The surface covered by this nanobody lay on a CoA pyrophosphatase from unclassified Caldilineaceae. It combined strands bearing aromatic and aliphatic side chains with short helical stretches and several loops.

Target sequence: MAPDPRRNNPDRQRRPLRQAGVLFLFYARDGHVHLPFIERPRYDGPHSGQIALPGGKREVGDPDLAATAVRETGEEIGVLGSYIRVLGQLTPVYIPNSHYMVTPSVGLMSAVPAFRPDPAEVKAVLECPLALLLDPACRKREIWNIGNLDVNVPFFHVGEHRIWGATAMMLAHLRVKFGRTVAAAGKNP

Starting nanobody: QVQLVESGGGSVQAGGSLRLSCAASGYTVTDYNHGWFRQAPGKEREGVAALLVDLSSTYYADSVKGRFTVSLDNAKNTVYLQMNSLKPEDTALYYCAAMPKAGGRPLTYDDIKYWGQGTQVTVSA

Predicted structure:
Amino acid sequence: MAPDPRRNNPDRQRRPLRQAGVLFLFYARDGHVHLPFIERPRYDGPHSGQIALPGGKREVGDPDLAATAVRETGEEIGVLGSYIRVLGQLTPVYIPNSHYMVTPSVGLMSAVPAFRPDPAEVKAVLECPLALLLDPACRKREIWNIGNLDVNVPFFHVGEHRIWGATAMMLAHLRVKFGRTVAAAGKNP
Amino acid sequence: QVQLVESGGGSVQAGGSLRLSCAASGYTVTDYNHGWFRQAPGKEREGVAALLVDLSSTYYADSVKGRFTVSLDNAKNTVYLQMNSLKPEDTALYYCAAMPKAGGRPLTYDDIKYWGQGTQVTVSA
């Protein structure tokens, strides 16, 4: 059972498409590139308990989705936007159940961030080496059995955490882009 | 208070179509995982289709792939099961189910928190 192939072809002509921005925030720690994820607290409501990138809904004052991503990162984990150099964006992901288009931005910091997570939104900040996400060994599949319905779930296995859903799709897009860059340059960035 | 109310069942000849509706109240459908289950006489209840918010995707039992489509309409707070090319083997009591997001762990049948009362689908040869 495979994911819906209409992932990036939304039926959105008659409803306003909602916009969200998320951030891949890269920094060096001990000579290795890292990025943070957020583990959401468990509660009744959206985003309960999931592993996500920093980010959120576009607001009126955001001039673009990179600004959304940077603002939400500051709000959620306390990283000051003035220290983030935005490099560009990756392929957006459409979320059919909420009618959102999520645009990932890529940012760099020259220093290790001092995270100050907001406990109302963030249970933990998970710092992940980029090299781990690029290692094929972290990409796994498992079967979820939900009342004799077998669901084949692709995910990224990071420490004790499983990253699936929209976050996993955006990681897969990053890996493809990153793989093309390495192949073109003949080096591992 | 959460309620799920199915409608749209009935009798149809083989090859026909039906659309089941599951009207939800007490929560927002875009925030929950949903499944459609069915139980034929003398058989165990089985999962037919799922729209899993945790996975941003839809899933189907092999027996209904290509014929059934699960969807939702957040303006009406309703989940749908479009059933096309119906067969006599599809005759069953159909249930809508909802489960909160799991977030960081696999979902199982025991995560289903809310069930509808069911709506009968009968497909004649």
């Amino acid at each position: 059972m495979a994911p819906d192939p209409r992932r990036n072809n939304p039926d959105r002509q008659r409803r306003p498409l909602r916009q969200a921005g998320v951030l891949f925030l890269f920094y060096a720690r001990d000579g290795h590139v890292h990025l943070p994820f957020i583990e959401r607290p468990r509660y009744d409501g959206p985003h309960s308990g999931q592993i996500a990138l920093p980010g959120g809904k576009r607001e009126v004052g955001d001039p673009d989705l990179a600004a959304t991503a940077v603002r939400e990162t500051g709000e959620e984990i306390g990283v000051l936007g003035s220290y983030i150099r935005v490099l560009g964006q990756l392929t957006p992901v459409y979320i059919p159940n909420s009618h959102y288009m999520v645009t990932p931005s890529v940012g760099l910091m020259s220093a290790v961030p001092a995270f100050r997570p907001d406990p109302a939104e963030v249970k933990a900040v998970l710092e992940c080496p980029l090299a781990l996400l690029l290692d094929p060994a972290c990409r796994k599949r498992e079967i979820w059995n939900i009342g004799n319905l077998d669901v084949n779930v692709p995910f990224f296995h990071v420490g004790e955490h499983r990253i699936w859903g929209a976050t996993a799709m955006m990681l897969a897009h990053l890996r493809v882009k990153f793989g093309r860059t390495v192949a073109a340059a003949g080096k591992n960035p | 208070q959460v309620q799920l109310v199915e409608s749209g069942g009935g009798s149809v000849q083989a090859g026909g179509s039906l659309r089941l509706s599951c009207a939800a109240s007490g929560y927002t459908v875009t925030d929950y995982n949903h499944g459609w289950f069915r139980q034929a006489p003398g058989k165990e209840r089985e999962g037919v289709a799922a729209l899993l918010v945790d996975l941003s995707s839809t899933y189907y039992a092999d027996s209904v792939k290509g014929r059934f489509t699960v969807s939702l309409d957040n303006a009406k707070n309703t989940v749908y099961l479009q059933m096309n090319s119906l067969k006599p083997e599809d005759t069953a009591l159909y249930y809508c189910a909802a489960m909160p997001k799991a977030g960081g762990r696999p979902l199982t049948y025991d995560d289903i928190k809310y069930w509808g009362q069911g709506t009968q689908v009968t497909v004649s040869a």

All structures and outcomes here came from computation, and no affinity was measured. Numbering is sequential along each chain, not by an antibody scheme. Each design mutated the incumbent, the best nanobody so far.

## Design 1

Two CDR3 mutations came together: A to P at position 102 and P to R at position 106. The A102 backbone had hydrogen-bonded to target R42, while P106 rested on target W144. Predicted binding was reduced. The pose shifted, P102 met target W144 and W164, and R106 bonded to the backbone of target I143. Framework G47 lost its backbone hydrogen bond to target G147, which may have offset these gains.

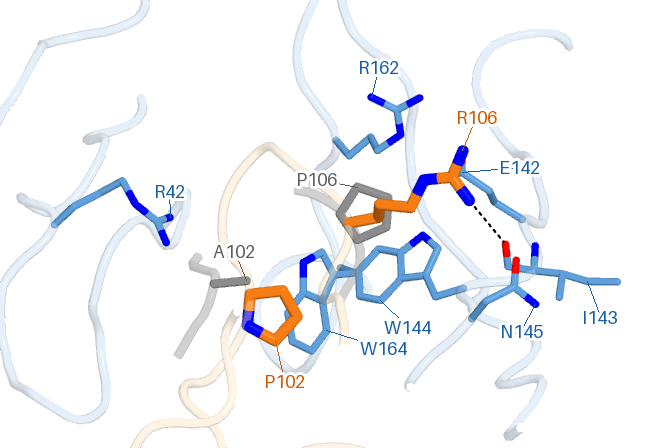
A to P at position 102 and P to R at position 106 near target R42, W144 and W164, with old side chains gray, new ones orange and target residues blue. In every panel, a dashed line is a polar contact in that particular model; the description keeps to bonds found in a majority of the models.

## Design 2

L to I at position 55, in CDR2, accompanied P to R at position 106. Both original residues had touched target W144, and L55 also reached V153 and W164. The pair underperformed in silico. I55 lost target W144, while R106 lay against it and E142. Removing proline may have loosened CDR3, though neither mutation was isolated here.

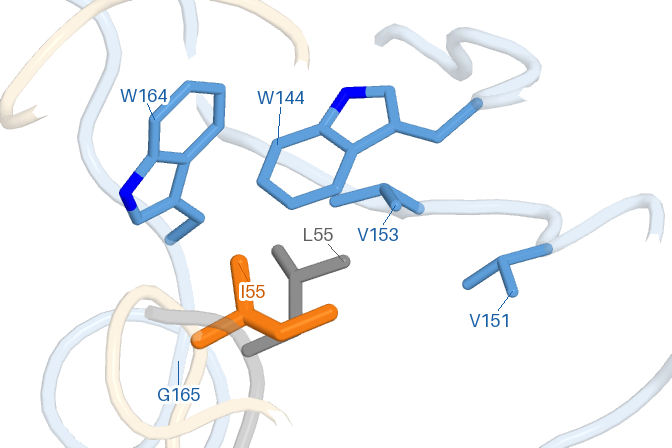
L to I at position 55, with target W144, V153 and W164.

## Design 3

T to P at position 108 changed a CDR3 residue that only grazed target N145 and I146. The modelled interface deteriorated. Proline made no lasting contact, and binder G47 and Y109 lost their interactions with target G147, suggesting that its constrained backbone disturbed nearby packing.

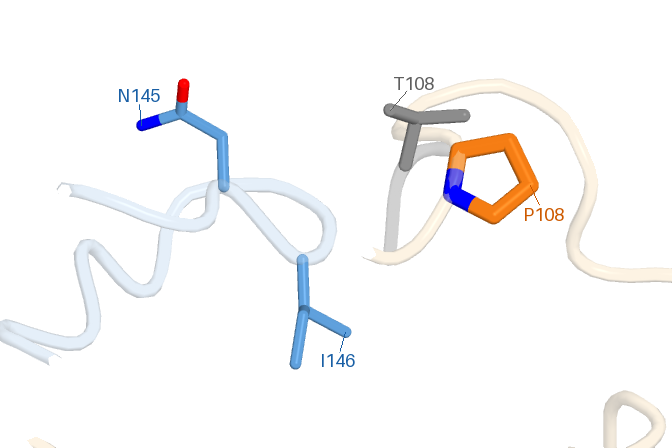
T to P at position 108, beside target N145 and I146.

## Design 4

L to W at position 55 came with G to L at position 104. L55 had sat against target W144, V153 and W164, while G104 in CDR3 skimmed G49 and W164. The combination was expected to hurt. W55 reached target P154, W164, G165 and M169, and L104 met target E39 and I51. The pose moved, perhaps to accommodate the added bulk.

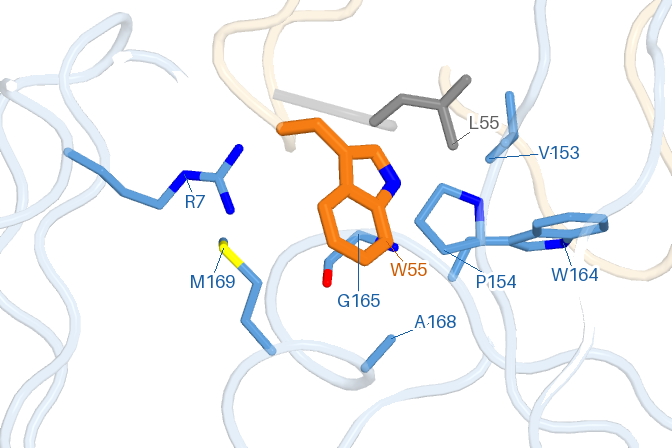
L to W at position 55 near target P154, W164 and M169, with the old binder laid onto the new pose.

## Design 5

The mutations were S to T at position 56 and G to L at position 103. The S56 backbone had bonded to target R7, and G103 lightly touched target S48 to Q50 and W164. Predicted binding was essentially unchanged, so the incumbent stayed. T56 found target I95 and L103 met R42 and S48, apparently without net benefit.

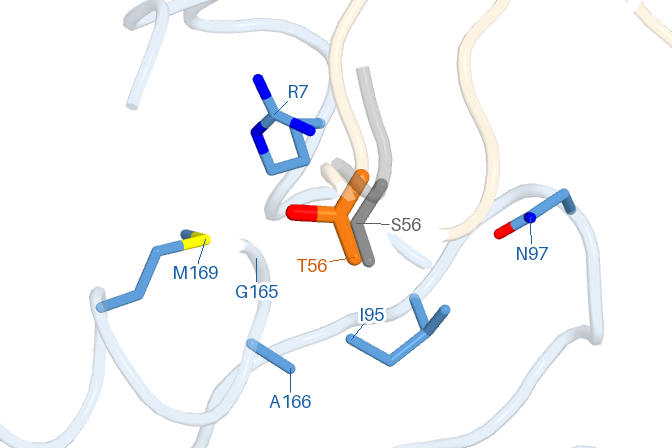
S to T at position 56, with target R7, I95, A166 and M169.

## Design 6

G to S at position 103 and G to I at position 104 replaced both glycines skirting target G49 and W164. The design underperformed severely in silico. No reliable pose emerged, so contacts could not explain why. The loop may have needed glycine's small size or backbone freedom.

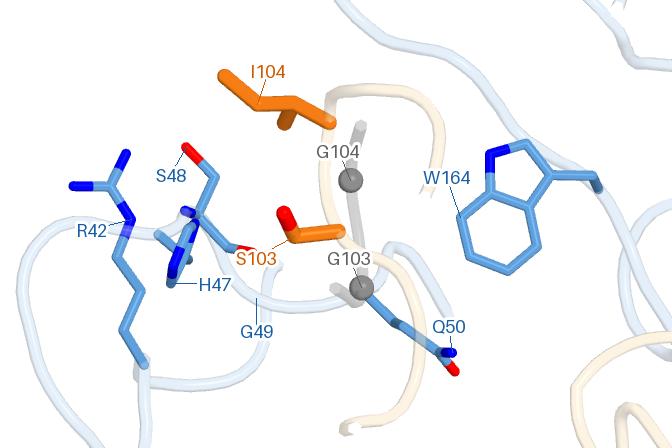
G to S at position 103 and G to I at position 104, near target S48, G49 and W164.

## Design 7

S to L at position 56 replaced the CDR2 serine whose backbone bonded to target R7. Predicted binding improved, and this design became the incumbent. Leucine packed against target I95, A166 and M169. It probably covered this nonpolar patch more fully than the smaller threonine, which had engaged only I95.

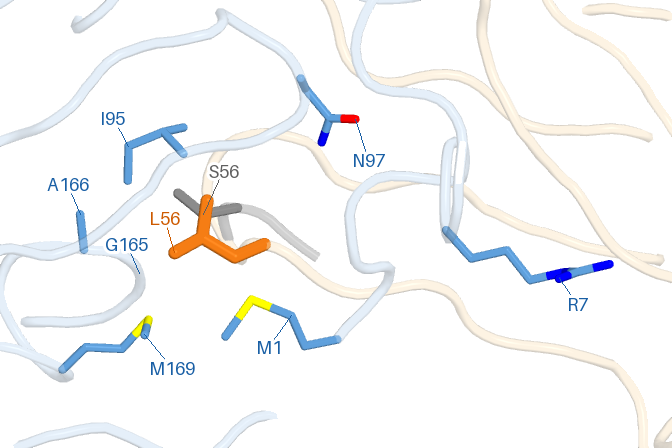
S to L at position 56, with target R7, I95, A166 and M169.

## Design 8

L to P at position 107 altered a CDR3 residue lying against target W144. The modelled interface deteriorated sharply. Proline still touched W144, so the contacts left the result unexplained, although backbone strain was a possibility.

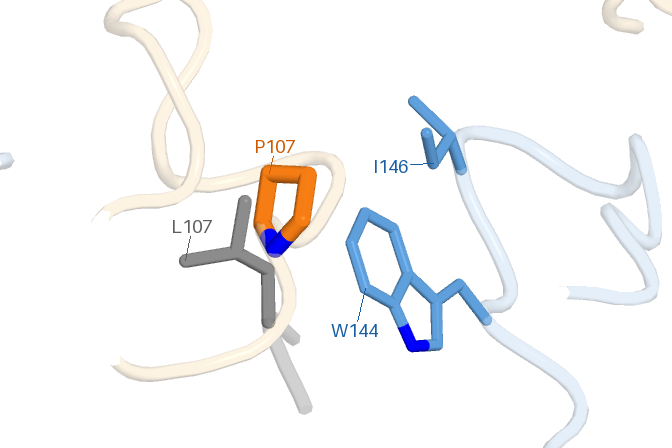
L to P at position 107, beside target W144 and I146.

## Design 9

L to I at position 56 was paired with S to L at position 57. L56 had covered target I95, A166 and M169, whereas S57 by now only brushed target A2. This design outperformed the incumbent in silico and replaced it. I56 kept the same patch, and L57 lightly touched target V151 to V153. Binder Y59 gained packing against target D150 and N152 and a hydrogen bond to the D150 backbone. Together, the mutations may have seated CDR2 better along that strand.

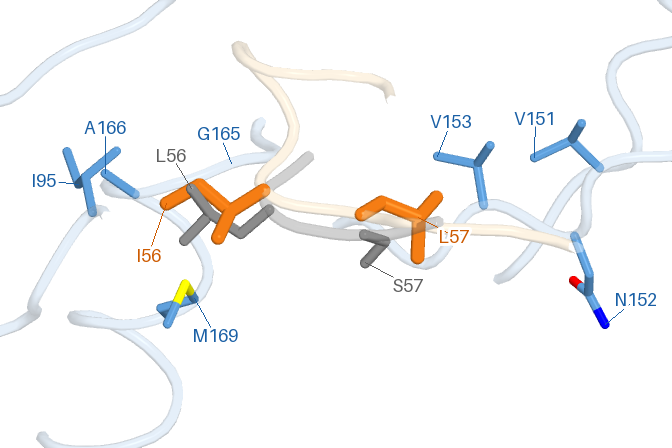
L to I at position 56 and S to L at position 57, with target I95, V151 to V153, A166 and M169.

## Design 10

A to P at position 102 returned alone. In this incumbent, alanine nestled against target W144 and W164. Predicted binding was greatly reduced. Proline kept both tryptophans, but the bond between binder G47 and target G147 vanished, as in design 1, and binder I56 lost target A166. A stiffer loop may have unsettled distant contacts.

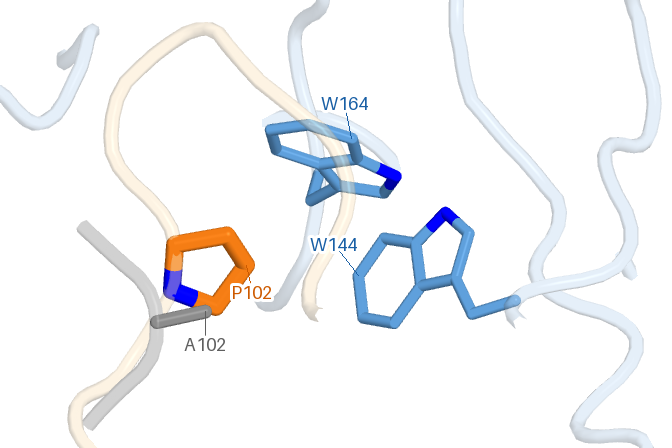
A to P at position 102, with target W144 and W164.

## Design 11

I to W at position 112 enlarged a CDR3 residue in marginal contact with target I146. The mutation was expected to hurt badly. The binder could not be placed with confidence, leaving crowding by the large indole ring only a guess.

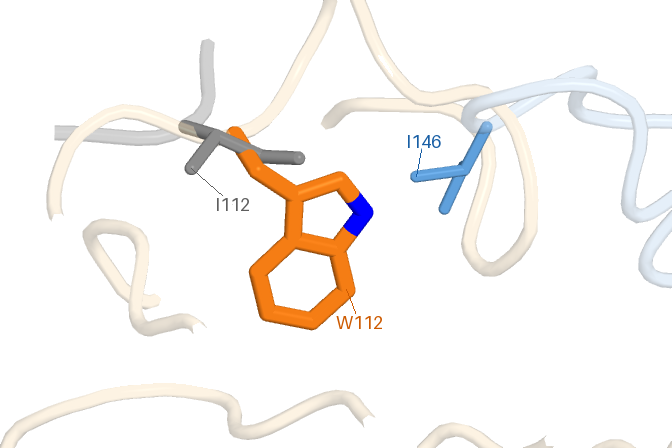
I to W at position 112 near target I146, with the variant laid onto the earlier design's pose.

## Design 12

L to G at position 55 joined G to S at position 104. L55 had covered target W144, V153 and W164, while G104 loosely bordered target R42, S48 to Q50, R162 and W164. The modelled interface deteriorated markedly. S104 hydrogen-bonded to target R42 and R162, but G55 merely grazed P96 and N97, and binder Y59 lost target D150. The new polar bonds probably could not repay the lost hydrophobic packing.

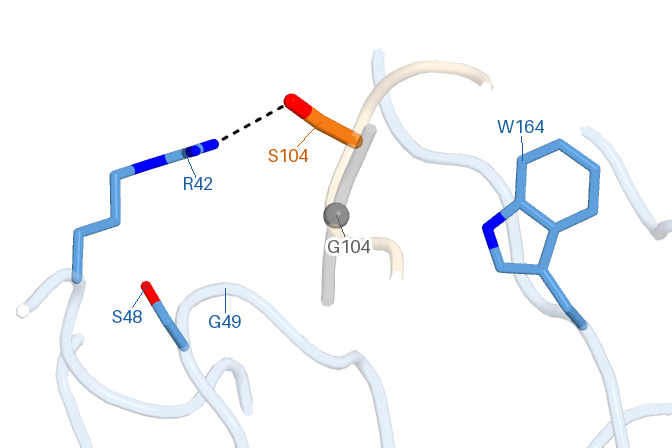
G to S at position 104, with target R42, S48, G49 and W164.

## Design 13

L to I at position 55 was now tried alone, again replacing the leucine on target W144, V153 and W164. Predicted binding was about the same, and leucine was retained. I55 held both tryptophans and exchanged the V153 contact for a backbone hydrogen bond with target G165. A similarly sized aliphatic residue thus seemed acceptable. This cast suspicion on binder R106 in design 2, although the background differed.

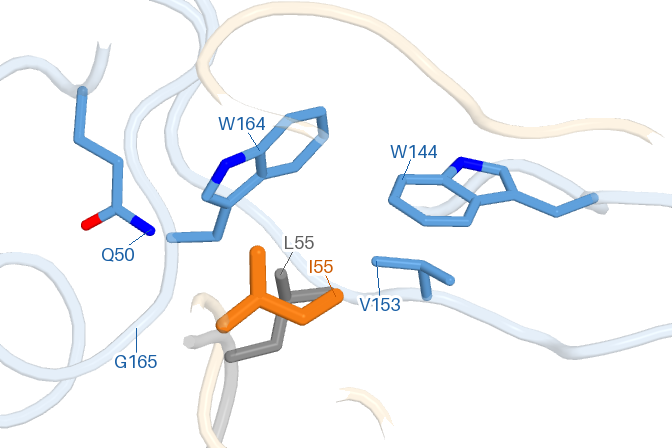
L to I at position 55, with target W144, V153, W164 and G165.

## Design 14

G to T at position 104 came with L to F at position 107. The glycine had hovered by the target's G49 loop, and the leucine leaned on target W144. The design underperformed by a wide margin in silico. T104 reached target E39, G49 and I51, and F107 added target I146. However, framework F37 lost I146 and framework G47 lost its bond to target G147, so the larger side chains may have displaced existing interactions.

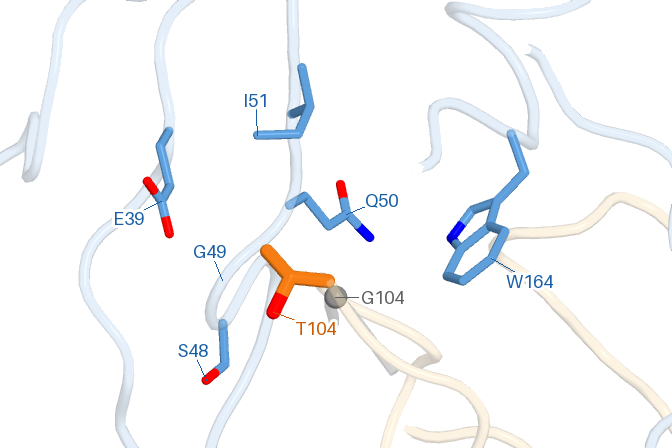
G to T at position 104, with target E39, G49 and I51.

## Design 15

Y to F at position 59 was combined with I to V at position 112. Y59 had lain along target D150 to N152, bonding to the D150 backbone, and I112 just reached target I146. Predicted binding was reduced. F59 kept target V151 and N152 but lost D150, while V112 made no stable contact. The missing hydroxyl was a plausible cause, though valine may have contributed.

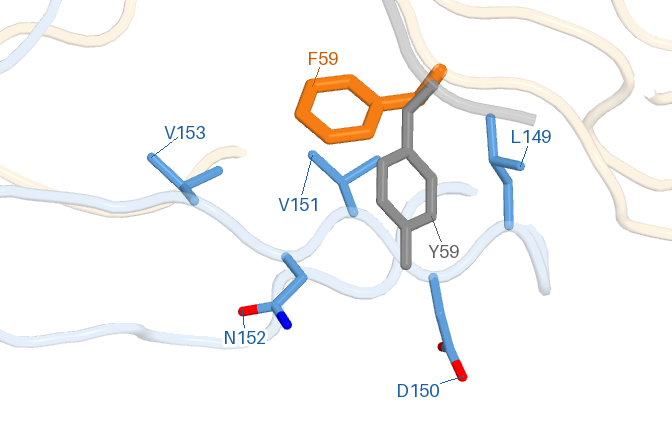
Y to F at position 59, beside target D150, V151 and N152.

## Design 16

D to S at position 54 accompanied Y to F at position 109. D54 had brushed target Q50, G165 and A166, and Y109 rested on target I146 and G147. The pair was expected to hurt considerably. S54 grazed only target G165, F109 lost target I146, and binder G103 lost a backbone bond to target W164. Either the carboxylate or the tyrosine hydroxyl may have helped organize the loops.

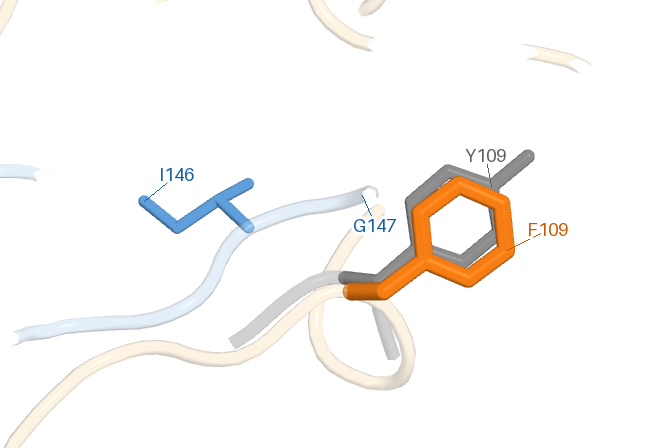
Y to F at position 109, beside target I146 and G147.

## What the predictions favored

Design 9 was the best overall, carrying S to I at position 56 and S to L at position 57. It outperformed the starting nanobody in silico, with a moderately confident predicted interface.

Final sequence: QVQLVESGGGSVQAGGSLRLSCAASGYTVTDYNHGWFRQAPGKEREGVAALLVDLILTYYADSVKGRFTVSLDNAKNTVYLQMNSLKPEDTALYYCAAMPKAGGRPLTYDDIKYWGQGTQVTVSA

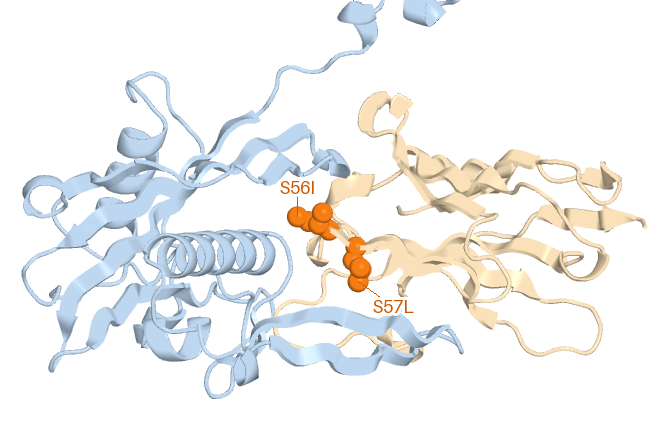
The whole final complex, with the target pale blue, the binder pale orange and side chains that differ from the start as orange spheres.

The predictions favored medium-sized aliphatic side chains in CDR2: leucine or isoleucine at position 55 against target W144 and W164, and at position 56 against target I95, A166 and M169. Leucine at 57 and a hydrogen-bonding tyrosine at 59 suited the target strand from D150 to V153, although both were tested only in paired mutations.

In CDR3, they favored keeping A102, P106 and L107 around target W144. Binder Y109, F37 and G47 held target I146 and G147, and every design that lost the G47 backbone bond to G147 fared worse. The mutations to avoid were proline at 102, 107 or 108 and tryptophan at 112. Glycine seemed safest at 104, since every replacement underperformed, though always alongside another mutation. Overall, the models preferred added nonpolar coverage from CDR2 with CDR3 left intact.